Antibody side chains against a Sphingomonas acyl carrier protein

The target was an acyl carrier protein from Sphingomonas, possibly a single domain of it: MDIASRVRIIASREFSRHIDDVQPETKLVTFGIDYIDIACLAIELQDRLGIELSHAELERLEKPTATVADLIGMVERAKVMA

The starting antibody Fv, numbered sequentially along each chain, was: VH: EVKLEESGGGLVQPGGSMKLSCAASGFRLNNYMIDWVRQSPEKGLEWVAEIIAIFAPTAIHYAESVKGRFTVSRDDSKSSVYLQMNSLRAEDTGIYYCSGNPHRYWGQGTLVTVSA VL: QVVLTQSPGIMSASPGEKVTITCSASSSVKRMYWFQQKPGTSPKLWIYSTSNLESGVPARFRGSGSGTSYSLTISRMEAEDAATYYCQQRDSSPLTFGGGTKLEIK

Modelled complex:
Amino acid sequence: MDIASRVRIIASREFSRHIDDVQPETKLVTFGIDYIDIACLAIELQDRLGIELSHAELERLEKPTATVADLIGMVERAKVMA
Amino acid sequence: EVKLEESGGGLVQPGGSMKLSCAASGFRLNNYMIDWVRQSPEKGLEWVAEIIAIFAPTAIHYAESVKGRFTVSRDDSKSSVYLQMNSLRAEDTGIYYCSGNPHRYWGQGTLVTVSA
Amino acid sequence: QVVLTQSPGIMSASPGEKVTITCSASSSVKRMYWFQQKPGTSPKLWIYSTSNLESGVPARFRGSGSGTSYSLTISRMEAEDAATYYCQQRDSSPLTFGGGTKLEIK
């Protein structure tokens, strides 16, 4: 299973949303998430995928324009750096 | 494998102080979230404080009932988080847990008894 | 502060019975978390983000709900399910737990 699919599944579960509502273009704000939700998602991604996420990457996710594609990109960058 | 172990509990008089330790293994400190949660028969499970090190700067939050009396700190070289408890009251009595990522891992708990 | 009220406080169920435990929030929350605790042990995360079973949790458990009304359901009670169950919200600071539901086997 590719990284994009794994990220979408993890986010779908974390935010309690149907996978069809978790598309790359979907903005994270549509899930009604806040600061704590971003921290929880980041921890879940690190645990499930065996990666480390930087503080700078997490700041990008706090922007109101951040999307599921931004999550995927963040994870892909973390895998390469590993 | 993530493991958490609390220590430092015991008997203390009202107005006294106590420092609890939470030793973590399998965590990277800049990638974790640790909560202190206490449990008593009267109040059940009660969130006490959290440290969120995955953010810069590290975020620390406290329950209103402990603000000004309790302080969370960490020592990255020992992979440990601490809870300094001052001005203790009878209602602070309980089993204190550290739990992590987020509340997926729990230590065994350490008993704090505040009694004259 | 979001107050979580669990109902019932204590209940008994026979093996094979369907069990439903509810958690009512004083204001709307986005998700609910559930913990199982047996005497002399630490709480264990059981259900996260409303409906996801934590690893190792039997498939007979289900979580559901939204807004102010959430539930944990056991399709068929087993003796090992006897425990106290707590709900938790993380949506609003401070993080709060429900008062617990003690589930006993008949």
């Amino acid at each position: 299973m590719d990284i994009a699919s794994r990220v979408r599944i993890i986010a779908s579960r974390e935010f309690s949303r149907h996978i069809d509502d978790v598309q790359p273009e979907t903005k994270l704000v549509t899930f009604g998430i806040d600061y704590i939700d971003i921290a929880c998602l980041a921890i879940e991604l690190q645990d499930r995928l065996g990666i480390e996420l930087s503080h700078a990457e997490l700041e990008r996710l706090e922007k109101p324009t951040a999307t599921v594609a931004d999550l995927i990109g963040m994870v892909e960058r973390a895998k390469v750096m590993a | 494998e993530v493991k958490l172990e609390e220590s430092g509990g015991g008997l203390v008089q009202p107005g006294g102080s106590m420092k609890l330790s939470c030793a973590a293994s399998g965590f990277r400190l800049n990638n974790y979230m640790i909560d202190w949660v206490r449990q008593s028969p009267e109040k059940g499970l009660e969130w006490v404080a959290e440290i969120i090190a995955i953010f810069a700067p590290t975020a620390i939050h406290y329950a209103e009932s402990v603000k000004g009396r309790f302080t969370v700190s960490r020592d990255d070289s020992k992979s440990s988080v601490y809870l300094q408890m001052n001005s203790l009251r009878a209602e602070d009595t309980g089993i204190y847990y550290c739990s992590g990522n987020p509340h997926r891992y729990w230590g065994q708990g350490t008993l704090v008894t505040v009694s004259a | 502060q979001v107050v979580l009220t669990q109902s019932p406080g204590i209940m008994s169920a026979s093996p094979g019975e369907k069990v439903t435990i509810t958690c009512s929030a004083s204001s709307s929350v986005k998700r609910m978390y559930w913990f199982q605790q047996k005497p002399g042990t630490s709480p264990k995360l059981w259900i996260y983000s409303t409906s996801n079973l934590e690893s190792g949790v039997p498939a007979r458990f289900r979580g559901s709900g939204s807004g102010t009304s959430y539930s944990l359901t056991i399709s068929r009670m087993e003796a090992e399910d006897a425990a106290t169950y707590y709900c938790q919200q993380r949506d609003s600071s401070p993080l709060t737990f429900g008062g617990g539901t003690k589930l006993e086997i008949k």

All structures and binding outcomes here were computed, and none was measured by experiment.

The first design carried heavy Met33Asn, replacing a CDR-H1 methionine that lay against target Cys40 and Ile43. On the prediction, I'd call this swap a loser for binding. Asparagine kept Ile43 but lost Cys40, and heavy Asn31 stopped packing against target Gln46. The shorter, polar side chain probably covered this nonpolar stretch of helix less well.

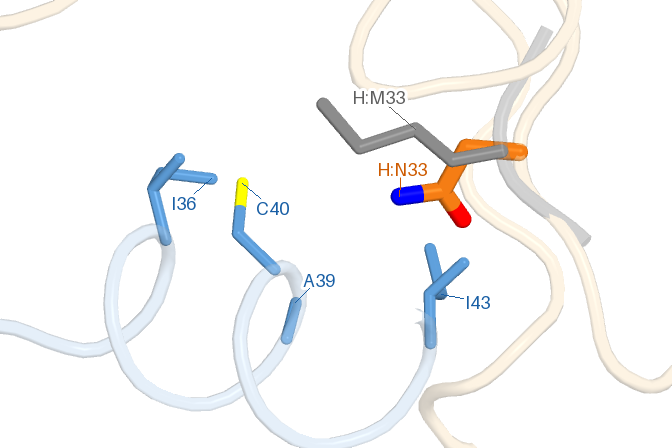
Heavy Met33Asn is shown near target Cys40 and Ile43, with the old side chain gray, the new one orange and target residues blue. Dashes in these pictures mark polar contacts in a single prediction; a bond that most other predictions lack is treated as absent in the text.

The next design combined heavy Ile52Leu/Tyr105Asp with light Tyr48Phe/Arg90Leu. Heavy Ile52 had grazed target Ile36 and Ala39, and heavy Tyr105 had grazed target Asp47. Light Tyr48, in the framework, had hydrogen-bonded to target Arg48, while light Arg90 had no lasting contact. Predicted binding seemed far weaker than for the running best, still the starting design. No reliable complex emerged. Removing a bonding hydroxyl and placing an acid near Asp47 were both plausible causes.

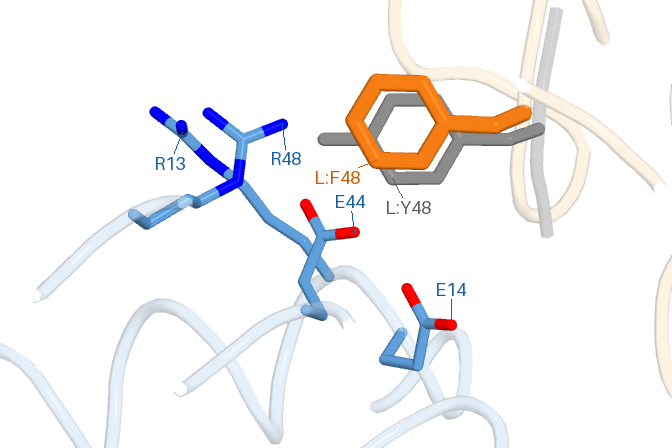
Light Tyr48Phe is shown with target Arg13, Glu14, Glu44 and Arg48.

In heavy Tyr32Phe/Pro102Leu/Tyr105Ser with light Ser49Gln, the replaced tyrosines had brushed target Ile43 and Asp47, respectively, and the proline had rested on target Cys40. The serine had hydrogen-bonded to target Ser16 and the Glu14 backbone. When introduced together, these swaps greatly impaired modelled binding. The antibody could not be placed with confidence. Leucine and glutamine may have crowded sites suited to small residues, though neither was tested alone.

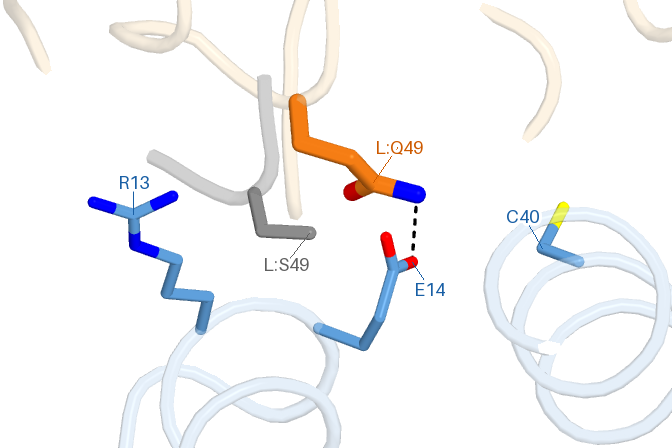
Light Ser49Gln is shown with target Arg13, Glu14 and Cys40.

Heavy Arg104Asp reversed a CDR-H3 charge that had formed a salt bridge with target Glu44 while lying near the like charge of target Arg48. Carrying it, the binder was predicted to be severely impaired relative to the running best. No dependable binding geometry was found. Attraction to Glu44 apparently mattered more than repulsion from Arg48, and aspartate would have set one acid against another.

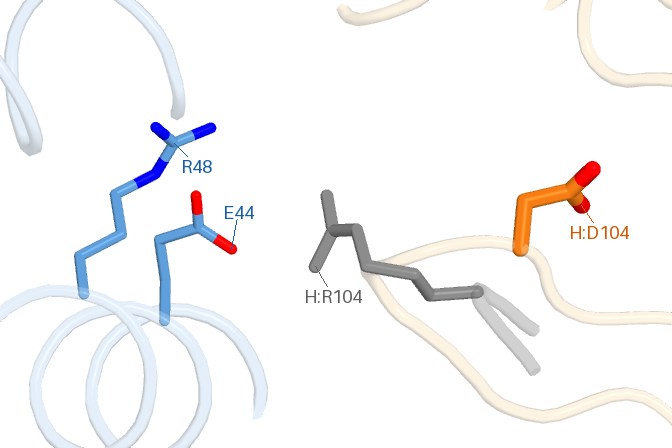
Heavy Arg104Asp is shown with target Glu44 and Arg48.

Heavy Asn30Tyr/Pro102Tyr/Arg104Ser came with light Ser49Thr. On the target, the asparagine had skimmed His55, the proline had met Cys40, the arginine had paired with Glu44, and the serine had bonded to Glu14 and Ser16. I'd call this set a loser for predicted binding, by a wide margin. Its placement was uncertain. Losing the salt bridge may have contributed, as may the bulk of tyrosine beside Cys40.

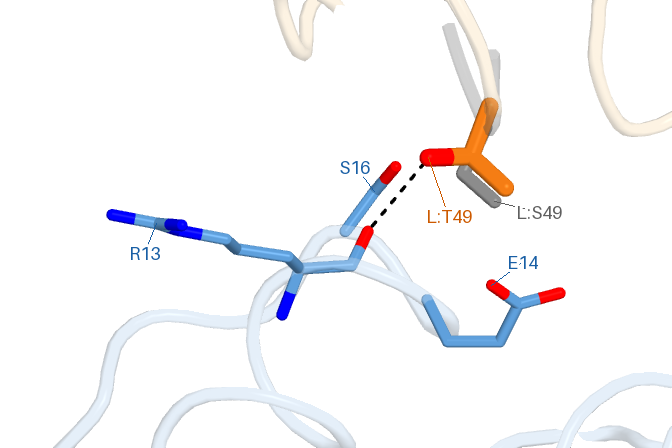
Light Ser49Thr is shown with target Arg13, Glu14 and Ser16.

Another design carried heavy Asn30Ser/Phe55Leu/Ala56Lys/Asn101Thr. Heavy Asn30 had lightly touched target His55, and Asn101 had packed against target Ile43. In CDR-H2, Phe55 had covered target Tyr35 and Ala39, and Ala56 had leaned on His55. Computed binding strength seemed higher than for the running best, and this design took its place.

Heavy Leu55 and Lys56 kept their predecessors' partners, Ser30 made no steady contact, and Thr101 reached target Asp47 as well as Ile43. Nearby, heavy Tyr32 settled onto Ile43. Heavy Asn31 traded packing against target Gln46 and a hydrogen bond to target Glu52 for hydrogen bonds to Gln46 and the target Leu53 backbone. A closer fit along the helix may have explained the gain, but no single swap could be credited.

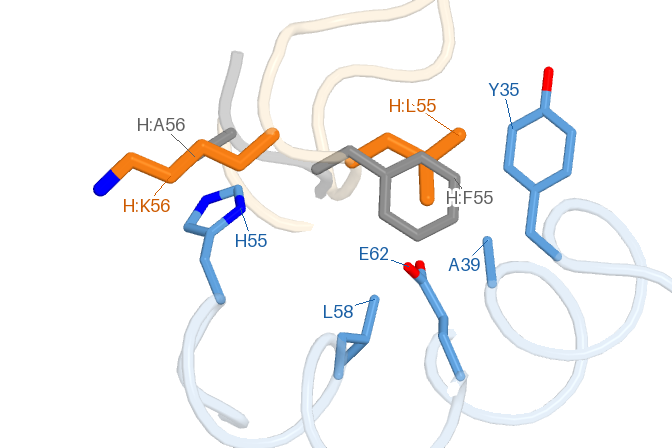
Heavy Phe55Leu/Ala56Lys is shown with target Tyr35, Ala39 and His55.

Onto this new background went heavy Leu55Met/Arg104Lys and light Tyr48Glu/Ser49Asn. The leucine had contacted target Tyr35 and Ala39, and the arginine by now bridged both target Glu44 and Asp47. The tyrosine had bonded to target Arg48, and the serine to target Arg13, Glu14 and Ser16. Together, the swaps sharply impaired predicted binding. With no trustworthy complex, the cause stayed open, although lysine may have spanned two acids less readily than arginine's broad guanidinium group.

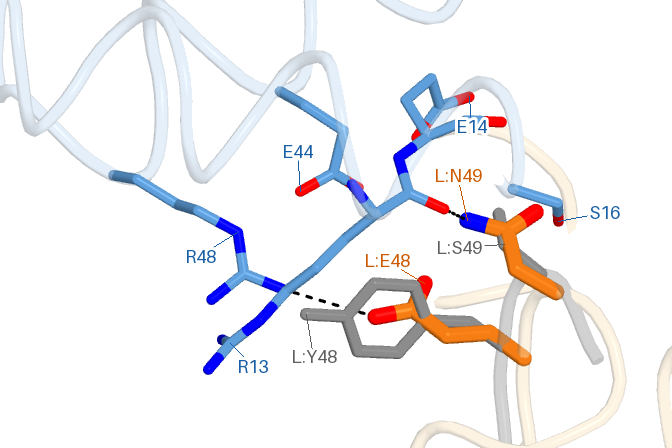
Light Tyr48Glu/Ser49Asn is shown with target Arg13, Glu14, Ser16 and Arg48.

Light Asp91Ser changed a CDR-L3 residue with no persistent target contact. Carrying it, the binder was about unchanged in expected binding, and the swap was not kept. Serine also stayed clear of the target, suggesting that this charge mattered little.

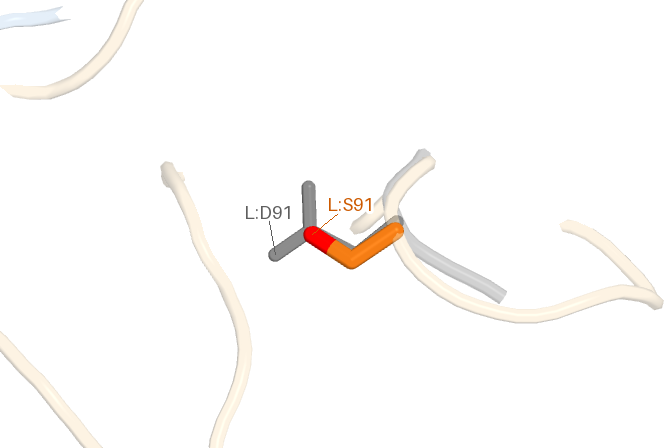
Light Asp91Ser is shown with no target residue close enough to draw.

Heavy Tyr32Met/Leu55Asp/Tyr105Gly was paired with light Thr50Ser. Heavy Tyr32 had lain against target Ile43 and Gln46, and Leu55 against target Tyr35 and Ala39. Heavy Tyr105 had both packed against and hydrogen-bonded to target Asp47, while light Thr50 had grazed target Ser16. I'd call the combination a major loser for modelled binding.

The antibody shifted on the target. Methionine and aspartate made only glancing contacts, and glycine and serine made no steady ones. Heavy Asn31 lost contacts with target Glu52 and Leu53, and heavy Pro102 left target Cys40. Stripping packing surface from all three heavy loops probably loosened the fit.

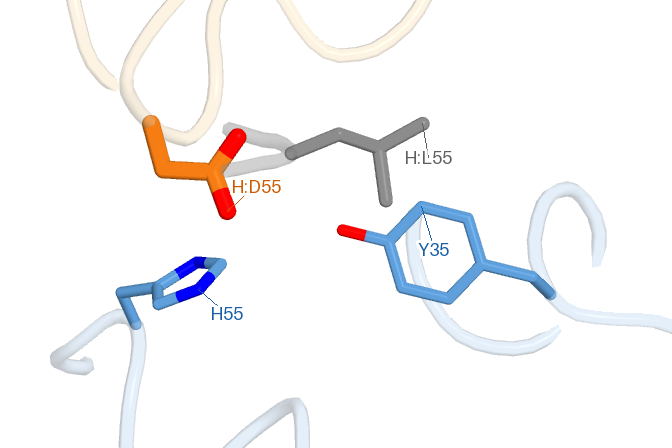
Heavy Leu55Asp is shown with target Tyr35 and His55, with the old binder laid onto the new pose.

Heavy Tyr32Phe/Ile54Gly/Tyr105Lys was tried with light Ser49Gly. Heavy Ile54 had nestled among target Ala39, Ala42, Ile43 and Leu58, its backbone bonded to target His55. The tyrosines had covered target Ile43, Gln46 and Asp47, and the serine had held target Arg13, Glu14 and Ser16. Predicted binding strength seemed far below that of the running best. No convincing arrangement emerged. Glycine would have left the isoleucine's hydrophobic site empty, one likely cost among several.

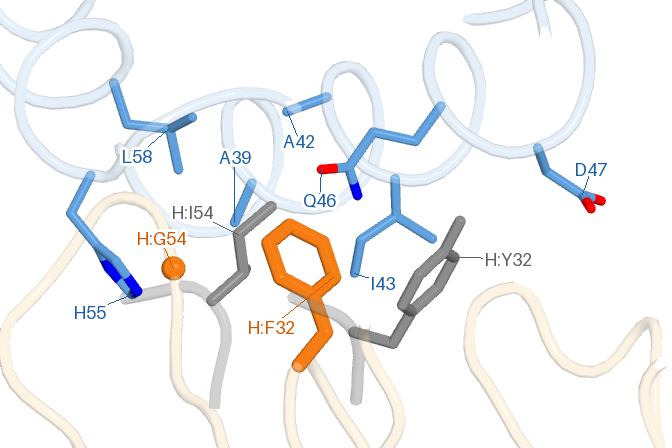
Heavy Tyr32Phe/Ile54Gly is shown with target Ala39, Ile43, Gln46 and Leu58, with the variant laid onto the earlier design's pose.

Heavy Tyr32Leu, alone, replaced the ring lying against target Ile43 and Gln46. When introduced into this binder, it impaired computed binding. Leucine only brushed Ile43. Heavy Asn31 lost hydrogen bonds to Gln46 and the target Leu53 backbone, although it gained packing against Gln46, as did heavy Met33 against target Cys40. The tyrosine seemed both to cover the helix and to help position Asn31.

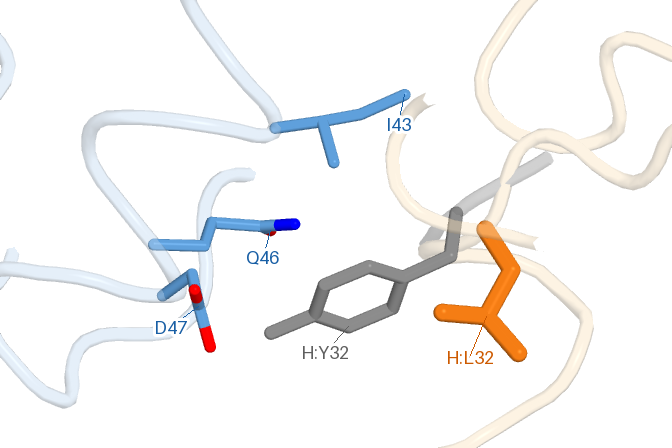
Heavy Tyr32Leu is shown with target Ile43, Gln46 and Asp47.

The same swap recurred in heavy Tyr32Leu/Ile54Ser/Pro102Val/Tyr105Asn. The old residues had lined the target helix from Ala39 to Asp47, with the isoleucine also reaching target Leu58. Carrying these swaps, the binder was greatly impaired in predicted binding relative to the running best. Its contacts could not be assigned reliably. A small polar serine in a hydrophobic site and the loss of both rings probably added up.

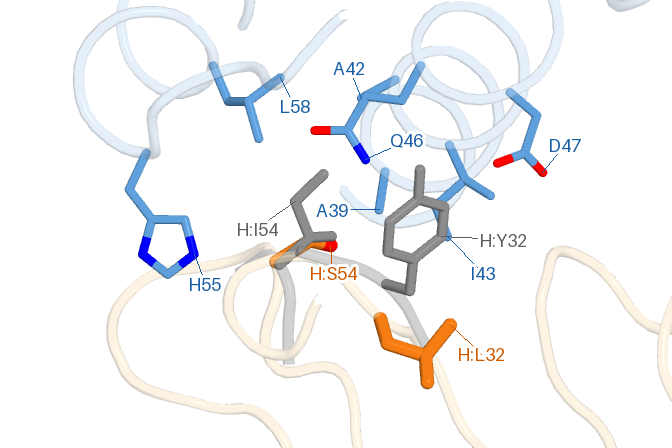
Heavy Tyr32Leu/Ile54Ser is shown with target Ala39, Ala42, Ile43, Gln46 and Leu58.

Heavy Leu55Arg/Arg104Gly/Tyr105Thr was joined by light Lys30Ser. The heavy residues had engaged target Tyr35, Ala39, Glu44 and Asp47, while the CDR-L1 lysine had paired with target Asp37 and bonded to the target Gly32 backbone. I'd call this design a loser by a large margin in expected binding. The modelling gave no secure placement. Removing salt bridges from both chains was a plausible cause, and the new arginine evidently did not compensate.

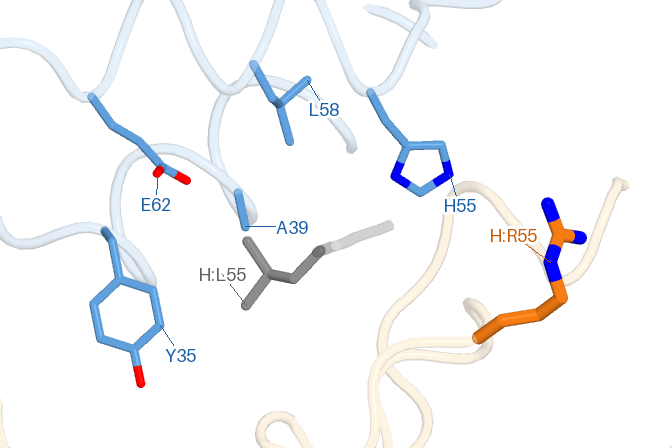
Heavy Leu55Arg is shown with target Tyr35, Ala39 and Glu62, with the variant laid onto the earlier design's pose.

Light Pro94Ser altered a CDR-L3 residue that had no regular contact with the target. Modelled binding seemed stronger than for the running best, and the swap was carried forward. Serine made no steady contact either, although heavy Met33 picked up packing against target Cys40. An indirect adjustment of the loops was possible, but the contacts did not establish a reason.

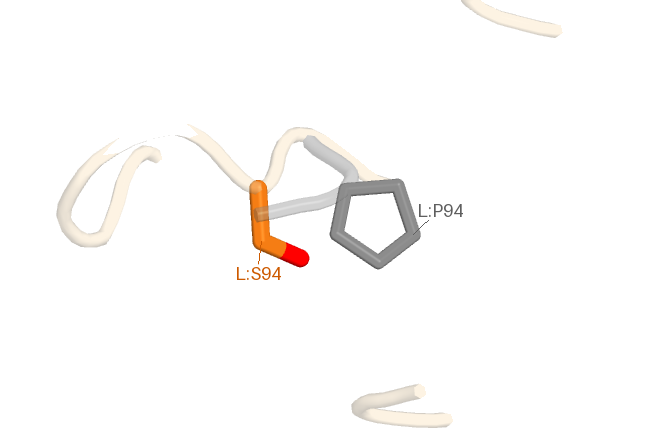
Light Pro94Ser is shown with no target residue near enough to draw.

Heavy Tyr105Glu replaced the CDR-H3 ring that lay against target Asp47 and hydrogen-bonded to it. Introduced into the new running best, it impaired predicted binding. Glutamate found no stable partner, and heavy Arg104 lost its salt bridge to Asp47. Heavy Asn31 exchanged hydrogen bonds to target Gln46 and Leu53 for one to target Glu52. Lost packing and repulsion between the acids probably both contributed.

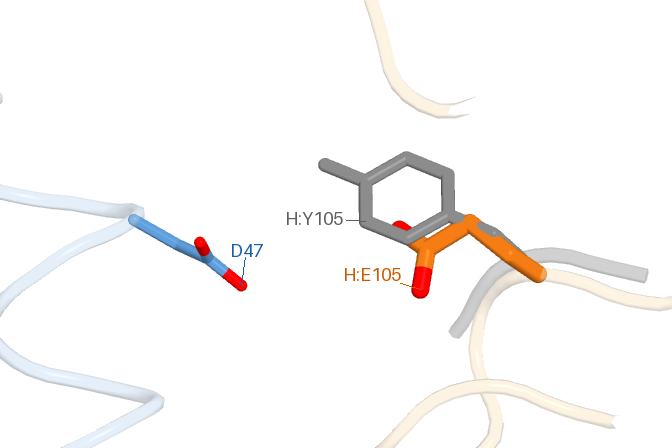
Heavy Tyr105Glu is shown with target Asp47.

Heavy Tyr32Leu/Met33Phe/Ile54Thr was combined with light Glu54Asp. All three heavy residues had touched target Ile43, with the methionine also on target Cys40 and the isoleucine on target Ala39 and Leu58. The glutamate had skimmed target Arg48. Carrying these swaps, the binder was predicted to bind less well than the running best.

Phenylalanine spread across target Ile36, Ala39, Cys40 and Ile43, and CDR-H2 gained contacts with target Tyr35 and Ile38. However, threonine lost Ile43 and Leu58, and the new leucine and aspartate had no steady partners. Heavy Asn31 lost hydrogen bonds, and heavy Arg104 lost target Asp47. These losses apparently outweighed the added packing.

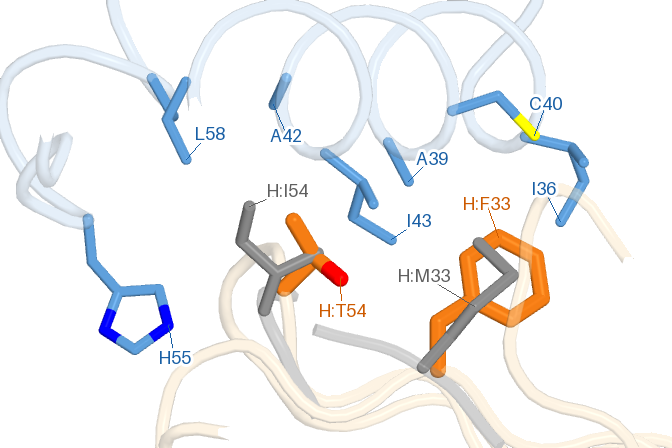
Heavy Met33Phe/Ile54Thr is shown with target Ile36, Ala39, Cys40, Ile43 and Leu58.

The best design overall carried heavy Asn30Ser/Phe55Leu/Ala56Lys/Asn101Thr and light Pro94Ser. Its interface was modelled with confidence, and its predicted binding was far better than at the start. Its sequence was: VH: EVKLEESGGGLVQPGGSMKLSCAASGFRLSNYMIDWVRQSPEKGLEWVAEIIAILKPTAIHYAESVKGRFTVSRDDSKSSVYLQMNSLRAEDTGIYYCSGTPHRYWGQGTLVTVSA VL: QVVLTQSPGIMSASPGEKVTITCSASSSVKRMYWFQQKPGTSPKLWIYSTSNLESGVPARFRGSGSGTSYSLTISRMEAEDAATYYCQQRDSSSLTFGGGTKLEIK

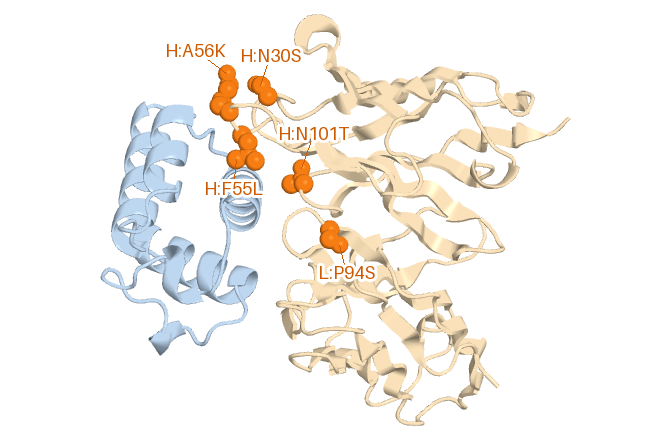
The final complex is shown with the target pale blue, the binder pale orange and side chains that differ from the start as orange spheres.

The predictions favored nonpolar cover over target Ala39, Cys40, Ile43 and Leu58, supplied by heavy Tyr32, Met33, Ile54 and Pro102, with heavy Asn31 hydrogen-bonding alongside. At target Glu44 and Asp47, they favored the positive charge of heavy Arg104 next to the ring and hydroxyl of Tyr105. Single swaps supported the choices at heavy 32, 33, 104 and 105. Heavy Ser30, Leu55, Lys56 and Thr101 were favored as a group, and light Ser94 on its own.

The best design also kept light Lys30 and Arg31 against target Asp37, light Tyr48 bonded to target Arg48, and the small light Ser49 beside target Glu14 and Ser16, though none was tested singly. The predictions argued against acids facing Glu44 or Asp47, smaller or more polar replacements over the hydrophobic patch, and giving up several established contacts at once.